Fitting a minibinder to a STAS-like domain

The site posed a problem of mixed chemistry. On this largely helical surface of a STAS-like domain-containing protein from Deinococcus, nonpolar side chains lay among serines, asparagines and charged residues. A binder had to cover the former while compensating the latter for any water it displaced. All structures and binding outcomes here were computed, not measured.

Target sequence: MEITKVSLVNIAKTSVCTSSEDGIRVYDTIITEFTKNHIVDLSFKDVKYVISAFLNAAIGQLYKDYSDTYLRERLALSHVNNEQLEILREVIANAKKYYTNMALYEEHRREILGDDDGED

Starting 71-residue binder: MKKKEIYKKFIEDLSKLLSEKSREKLLKLFDKYEKEGDDNIFYHAYYIFPGSKLKKSAEKLIFKYEKELRK

Backbone model:
Amino acid sequence: MEITKVSLVNIAKTSVCTSSEDGIRVYDTIITEFTKNHIVDLSFKDVKYVISAFLNAAIGQLYKDYSDTYLRERLALSHVNNEQLEILREVIANAKKYYTNMALYEEHRREILGDDDGED
Amino acid sequence: MKKKEIYKKFIEDLSKLLSEKSREKLLKLFDKYEKEGDDNIFYHAYYIFPGSKLKKSAEKLIFKYEKELRK
């Protein structure tokens, strides 16, 4: 099974990984490799700063459609430090909770924002 | 700054992005989370604002206060 190295900094085009928009580009790259039956080695090399919003979009979102077993076999991390791992553990735990309760969170969003901010 | 104080200020700043009516609803929701012992405040904010014109402003506040929390 082929391994594809994916650089966070190269895909996000920044070492300051703080936006969900940039995180979505990483997510899209990962799922593209999964459709090719590849393993992804996601590299944190040269990341200066990362927050939960970026990691949730890039990695947390995978838990919508992929099991924990699948991701353990297909998604590897490299050059990740302990602080980044701590954030990522929180992101994964919360993503699993979110995708189990999507209807509740959509109700909360509608209650607070109504329909005027939720349309694309 | 203590964790509770950071979260309170984050929620206050987040609510200022909203109309007065929406602001009250946000504050009530986050008060409910606190009473239920749910302290995943940044992730709640992340999941409330996606797909809105306020998304970037909310993410800037998350960045600001998450950075402060991790000092």
């Amino acid at each position: 099974m082929e391994i594809t190295k994916v650089s966070l900094v190269n895909i996000a085009k920044t070492s300051v990984c703080t936006s969900s928009e940039d995180g979505i580009r990483v997510y899209d790259t990962i799922i593209t490799e999964f459709t090719k039956n590849h393993i992804v080695d996601l590299s944190f090399k040269d990341v200066k700063y990362v927050i939960s919003a970026f990691l949730n979009a890039a990695i947390g979102q995978l838990y919508k459609d992929y099991s924990d077993t699948y991701l353990r076999e297909r998604l590897a991390l490299s050059h990740v430090n302990n602080e980044q791992l701590e954030i990522l553990r929180e992101v994964i735990a919360n993503a699993k909770k979110y995708y189990t309760n999507m209807a509740l969170y959509e109700e909360h969003r509608r209650e607070i924002l109504g329909d005027d901010d939720g349309e694309d | 700054m203590k964790k509770k104080e950071i979260y309170k200020k984050f929620i206050e700043d987040l609510s200022k992005l909203l109309s007065e009516k929406s602001r009250e609803k946000l504050l009530k929701l986050f008060d409910k989370y606190e009473k239920e012992g749910d302290d995943n405040i940044f992730y709640h904010a992340y999941y409330i604002f996606p797909g809105s014109k306020l998304k970037k402003s909310a993410e800037k506040l998350i960045f600001k206060y998450e950075k402060e929390l991790r000092k």

Each step modified the best design so far, called the reference. Residues belong to the binder unless assigned to the target.

The first step combined Ser22 to Val, Leu29 to Ser and Glu66 to Tyr, and its predicted binding was far inferior to the reference. Ser22 had hydrogen-bonded to the backbone of target Ile112, Leu29 had covered target His108 and Ile112, and Glu66 had hydrogen-bonded to target Ser52. The variant could not be placed reliably, leaving the responsible substitution unknown.

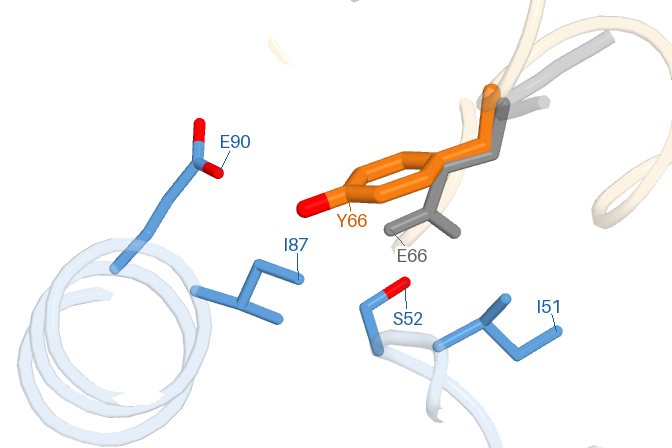
Glu66 (gray) to Tyr (orange), with target Ile51, Ser52, Ile87 and Glu90 in blue. Only one of the repeated predictions is pictured each time, with dashes for its possible hydrogen bonds; a bond that most other predictions lack is treated as absent in the text.

According to the model, Tyr47 to Phe left binding about the same. The ring still lay against target Asn56 and Tyr98, but lost its hydrogen bond to the former and its contact with target Tyr105. The hydroxyl appeared dispensable in this setting.

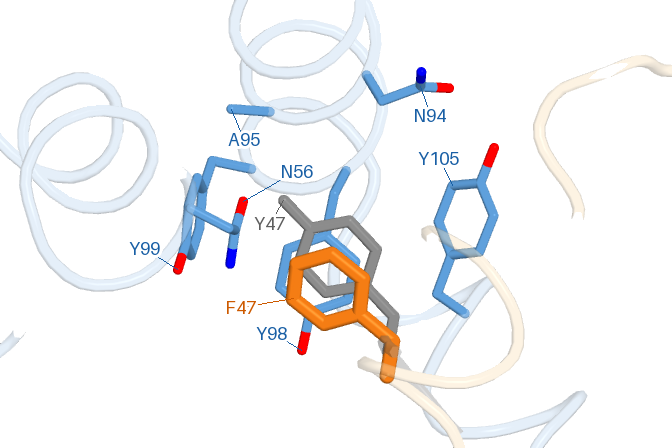
Tyr47 to Phe, with target Asn56, Tyr98 and Tyr105.

With Leu26 to Met, binding was expected to stay about level. Both side chains rested on target Ile112, suggesting that either nonpolar shape could serve.

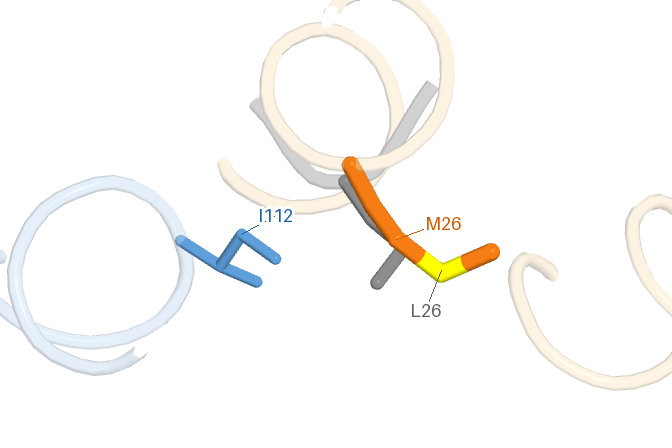
Leu26 to Met, with target Ile112.

Set against the reference, Leu18 to Tyr was indistinguishable in predicted binding. Leucine had only grazed target Ile112 and Leu113, whereas the larger ring packed against the latter. That fuller contact brought no evident benefit.

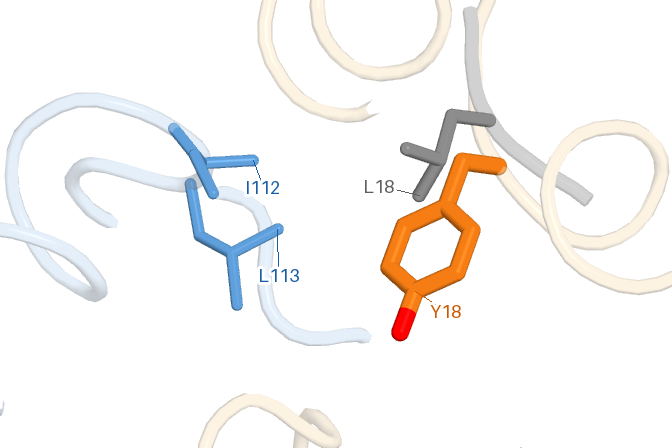
Leu18 to Tyr, with target Ile112 and Leu113.

In the model, Tyr33 to Gln with Glu66 to Phe greatly decreased binding, and no trustworthy pose emerged. Tyr33 had hydrogen-bonded to target His108, and phenylalanine could not reproduce the bonds from Glu66 to target Ser52. Either change might have been responsible.

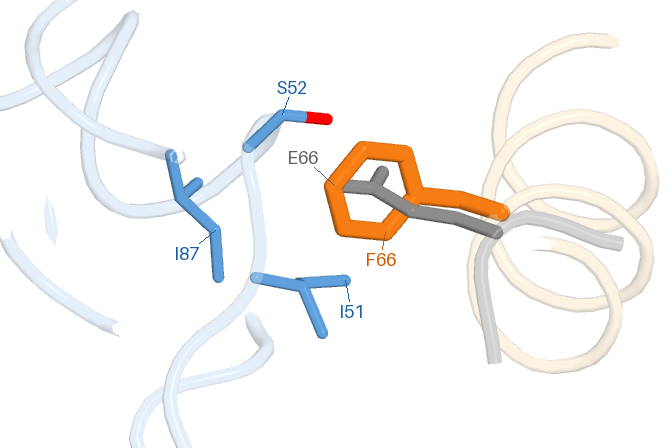
Glu66 to Phe, with target Ile51, Ser52 and Ile87.

Introducing Lys25 to Tyr and Leu54 to Ile was predicted to change binding little. Tyr25 kept contact with target Ile112, reached target Glu111 and hydrogen-bonded to target His108, while Ile54 met target Leu113. Tyr33, however, lost its own bond to that histidine, so gains and losses may have cancelled.

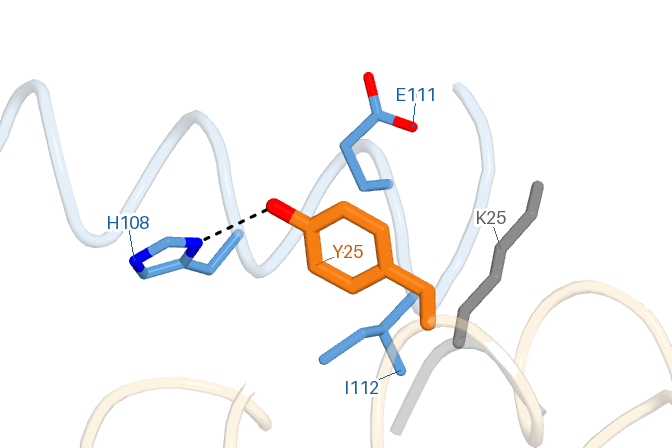
Lys25 to Tyr, with target His108, Glu111 and Ile112.

The variant carrying Tyr43 to Arg, Tyr47 to Trp and Arg70 to Lys was far inferior in computed binding. The tyrosines had lain against the target around its Asn56, Asn94 and Tyr98, and Arg70 had formed a salt bridge with target Glu90. The new pose was too uncertain to show what replaced these contacts.

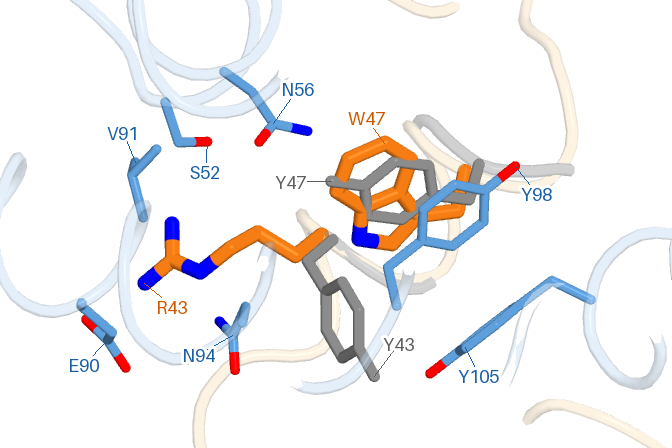
Tyr43 to Arg and Tyr47 to Trp, with target Asn56, Asn94 and Tyr98.

According to the model, Leu26 to Phe, Tyr43 to Asn and Leu54 to Tyr together increased binding, and this variant replaced the starting design as the reference. Phe26 stayed on target Ile112. Where Tyr43 had simply leaned on target Asn94, the smaller amide also touched target Val91 and hydrogen-bonded to target Asn56 and the backbone of target Glu90. Leu54 had hardly reached the target, but Tyr54 offered a ring to target Leu113 and a hydrogen bond to target Asp116. Both sets of new contacts plausibly helped, though neither was isolated.

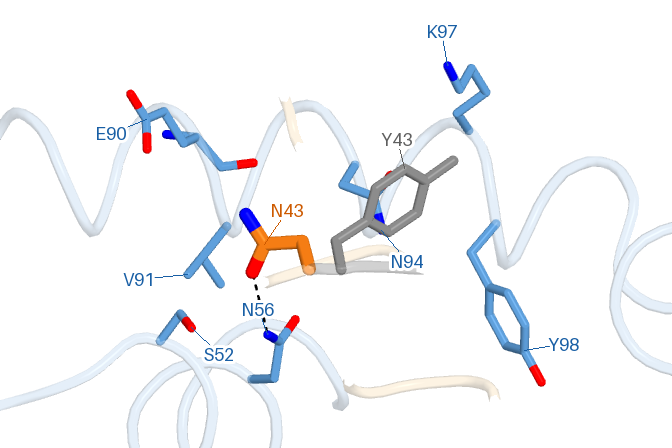
Tyr43 to Asn, with target Asn56, Glu90, Val91 and Asn94.

With Phe26 to Leu, Asn43 to Tyr and Phe49 to Leu, binding was expected to weaken sharply. Leu26 still met target Ile112, and Leu49 pressed more fully on target Leu113. Tyr43 packed broadly but lacked the asparagine's hydrogen bonds, making their loss a likely, though unproven, cause.

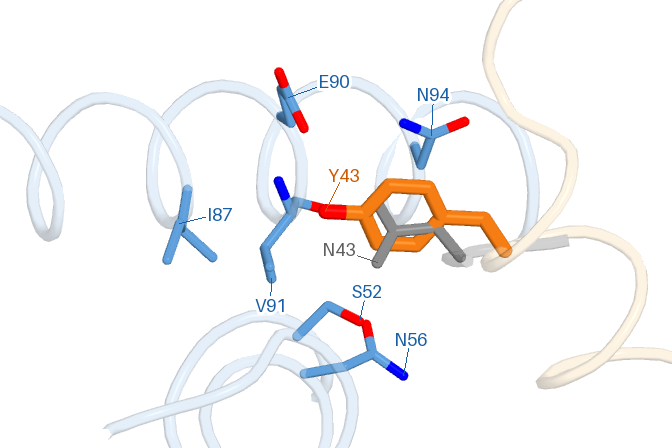
Asn43 to Tyr, with target Ser52, Asn56, Glu90 and Asn94.

His44 to Asn with Pro50 to Lys was far superior in predicted binding and became the reference. Histidine had only brushed target Asn94, whereas the compact amide hydrogen-bonded to it. Lys50 skimmed target Tyr98 and lacked the proline's backbone bond to target Arg109. Pairing the amides may have helped, but the contacts did not fully explain so large a gain.

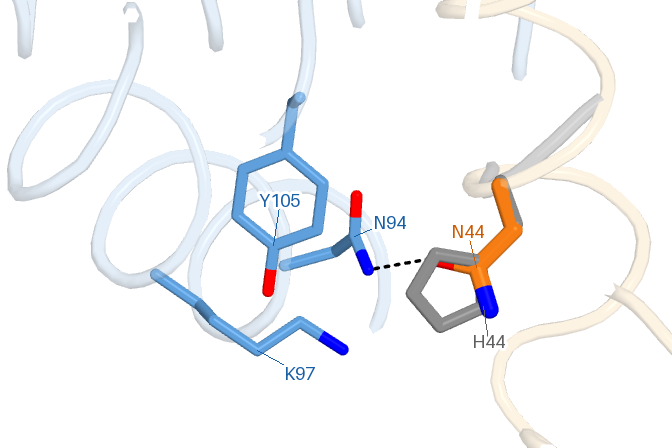
His44 to Asn, with target Asn94, Lys97 and Tyr105.

In the model, Lys25 to Tyr with Lys50 to Tyr decreased binding. Tyr25 again hydrogen-bonded to target His108, and the Tyr50 backbone bonded to target Arg109. Meanwhile Ser19 and Ser22 lost hydrogen bonds to target Asp116, and Leu29 left target Ile112. These indirect losses may have outweighed the additions.

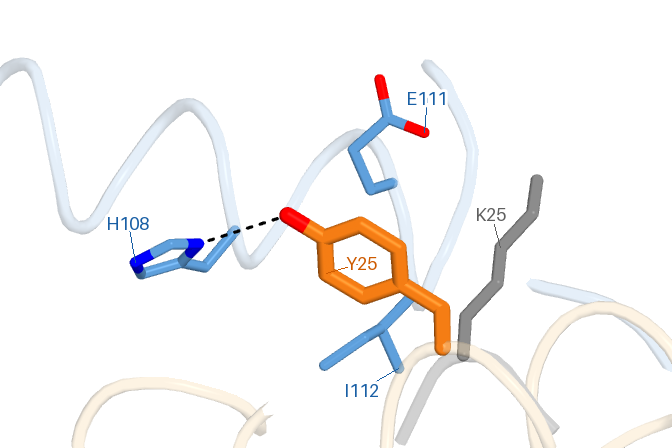
Lys25 to Tyr, with target His108, Glu111 and Ile112.

Introducing Lys55 to Val was predicted to improve binding, and it was carried into the reference. The salt bridge to target Glu21 disappeared, and valine scarcely reached target Ser20. Elsewhere, Lys25 gained a salt bridge to target Asp115, and Asn40 bonded to the backbone of target Glu90. The benefit therefore seemed indirect, perhaps a better seating of the binder.

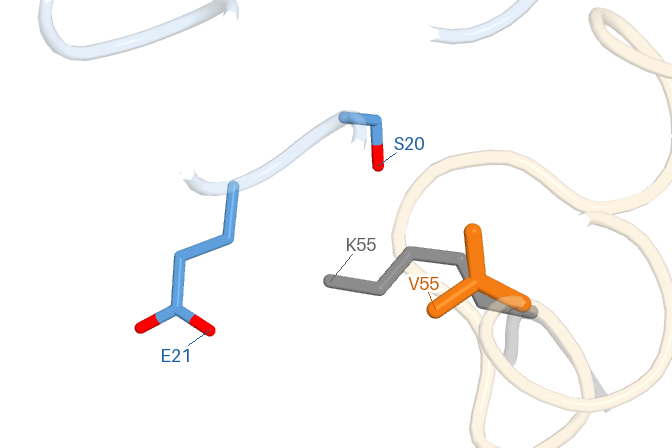
Lys55 to Val, with target Ser20 and Glu21.

Set against this reference, the combination of Asn40 to Ser, Asn43 to Phe and Tyr47 to Gln was inferior in modelled binding. Ser40 hydrogen-bonded to target Asn94, and Phe43 and Gln47 both touched target Tyr98 and Tyr105. However, neither kept its predecessor's bond to target Asn56, and Asn44 lost its bonds to target Asn94 and Lys97. New packing apparently could not replace the polar network.

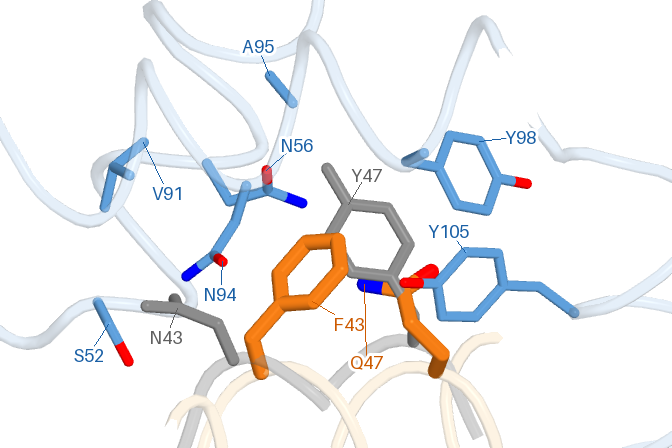
Asn43 to Phe and Tyr47 to Gln, with target Asn56, Asn94, Tyr98 and Tyr105.

According to the model, Ser22 to Lys left binding essentially unaffected, and it was not kept. Hydrogen bonds to the target backbone at its Ile112 and Asp116 gave way to packing against target Leu113, for which lysine's long hydrocarbon stem may have been suitable.

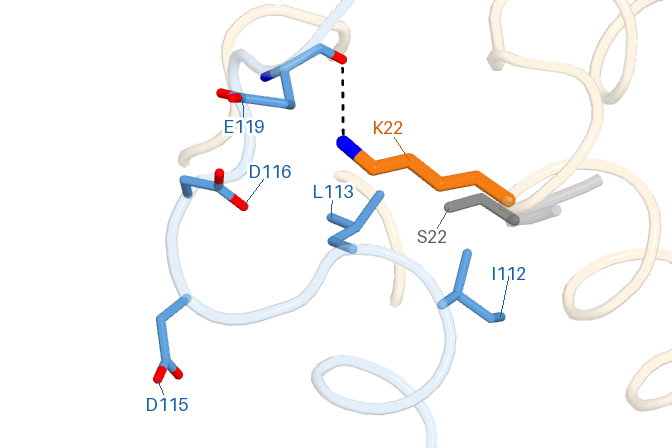
Ser22 to Lys, with target Ile112, Leu113 and Asp116.

With Asp38 to Leu, Tyr46 to Glu and Ser52 to Asp, binding was expected to weaken greatly. Leu38 traded a salt bridge with target Lys97 for packing, while Asp52 remained peripheral. Glu46 hydrogen-bonded to target Asn56 but lost the ring's contact with target Ser20 and placed a charge beside target Ala53. Both the lost ion pair and the cost of dehydrating a carboxylate could have contributed.

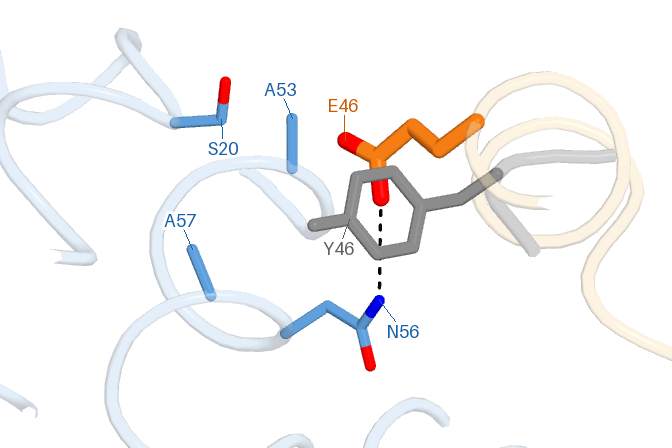
Tyr46 to Glu, with target Ser20, Ala53 and Asn56.

The step combining Ile48 to Leu, Glu66 to Val and Arg70 to Asn gave far inferior predicted binding. Leu48 preserved the contacts with target Arg109 and Ile112. Val66 still touched target Ile51 but lost the hydrogen bonds to target Ser52, and Asn70 exchanged salt bridges with target Glu86 and Glu90 for a hydrogen bond to target Glu83. These polar losses seemed the likelier cause.

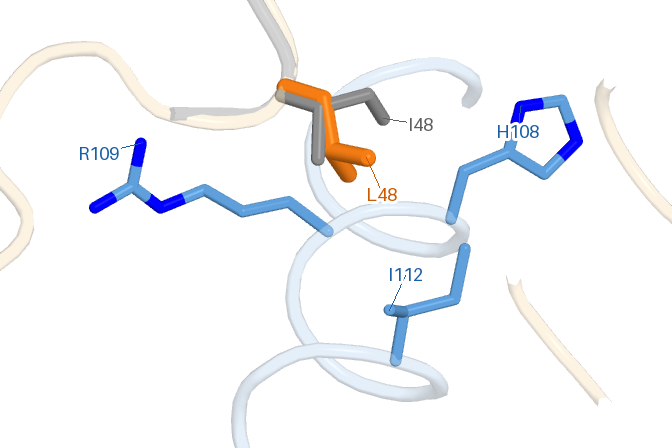
Ile48 to Leu, with target His108, Arg109 and Ile112.

In the model, Lys25 to Arg, Tyr47 to Glu and Phe63 to Ser decreased binding severely and left the pose unresolved. Arginine retained the charge that had paired with target Asp115. Tyr47, though, had covered target Tyr98 and Tyr99, and Phe63 had covered target Val16, Thr18, Tyr49 and Ile51, so removing the rings was probably costly.

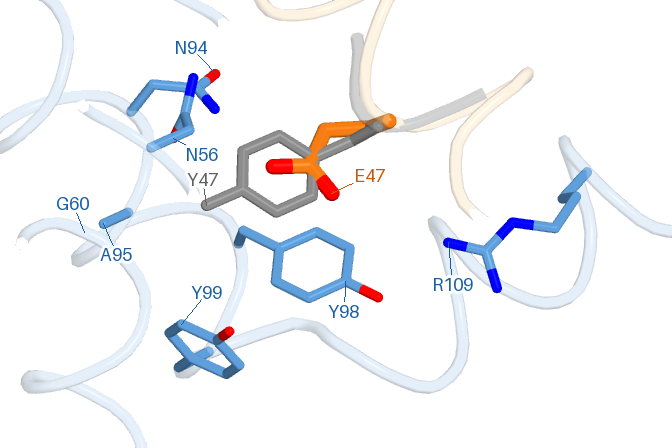
Tyr47 to Glu, with target Asn56, Tyr98 and Tyr99.

Introducing Glu59 to Leu alone was predicted to weaken binding greatly. Glutamate had lain against target Ser19 and hydrogen-bonded to both the backbone and hydroxyl of target Ser20. Leucine, whose side chain cannot accept such bonds, made only glancing contact. Asn40 and Asn43 also lost their bonds to the backbone of target Glu90, suggesting that Glu59 helped position the wider interface.

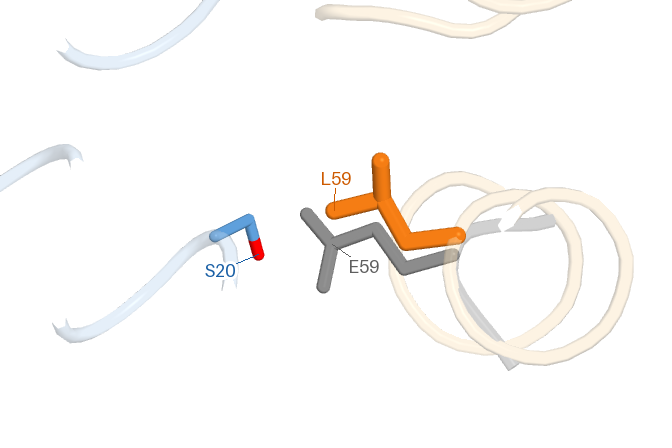
Glu59 to Leu beside target Ser20, with the old binder laid onto the new pose.

Against the reference, the variant with Phe26 to Glu, Asn43 to Lys and Glu66 to His was far inferior in computed binding. It put charges where a ring had met target Ile112 and an amide had bonded to target Asn56, and removed the carboxylate facing target Ser52. No dependable pose was available to distinguish these effects.

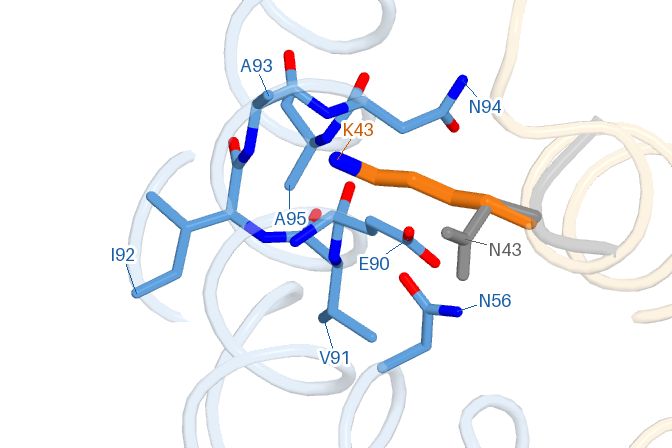
Asn43 to Lys laid onto the earlier design's pose, with target Asn56, Glu90 and Asn94.

The best design overall carried Leu26 to Phe, Tyr43 to Asn, His44 to Asn, Pro50 to Lys, Leu54 to Tyr and Lys55 to Val. Its interface was confidently modelled, and its predicted binding was far better than that of the start.

Final sequence: MKKKEIYKKFIEDLSKLLSEKSREKFLKLFDKYEKEGDDNIFNNAYYIFKGSKYVKSAEKLIFKYEKELRK

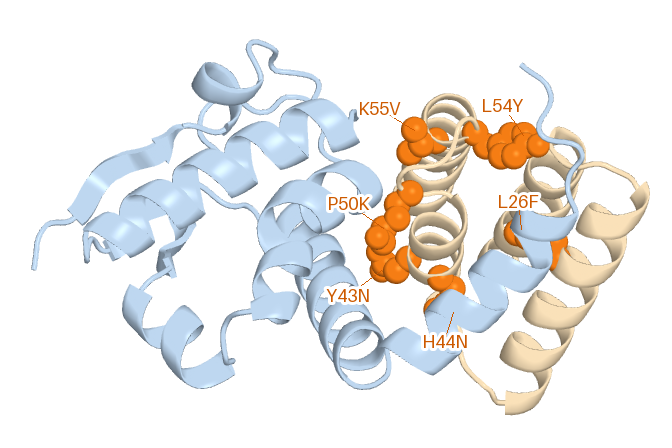
The final complex, with the target pale blue, the binder pale orange and side chains that differ from the start as orange spheres.

The predictions favored a binder with small amides at positions 43 and 44, bonding to target Asn56, Asn94 and the backbone of target Glu90. They also favored Glu59 facing target Ser20, Glu66 facing target Ser52, and Arg70 beside target Glu86 and Glu90. Around these polar contacts, the preferred designs had aromatic rings at 46, 47 and 63, nonpolar residues at 26, 29 and 48 over target Ile112, and Tyr54 spanning target Leu113 and Asp116.

Single substitutions supported glutamate over leucine at 59 and valine over lysine at 55, and showed some latitude at 18, 22, 26 and the hydroxyl of 47. The other preferences rested on combined changes and were less certain. On that evidence, the predictions argued against bulky or charged residues at 43, acids replacing the rings at 46 and 47, and nonpolar replacements for the glutamates that bonded to the target's serines.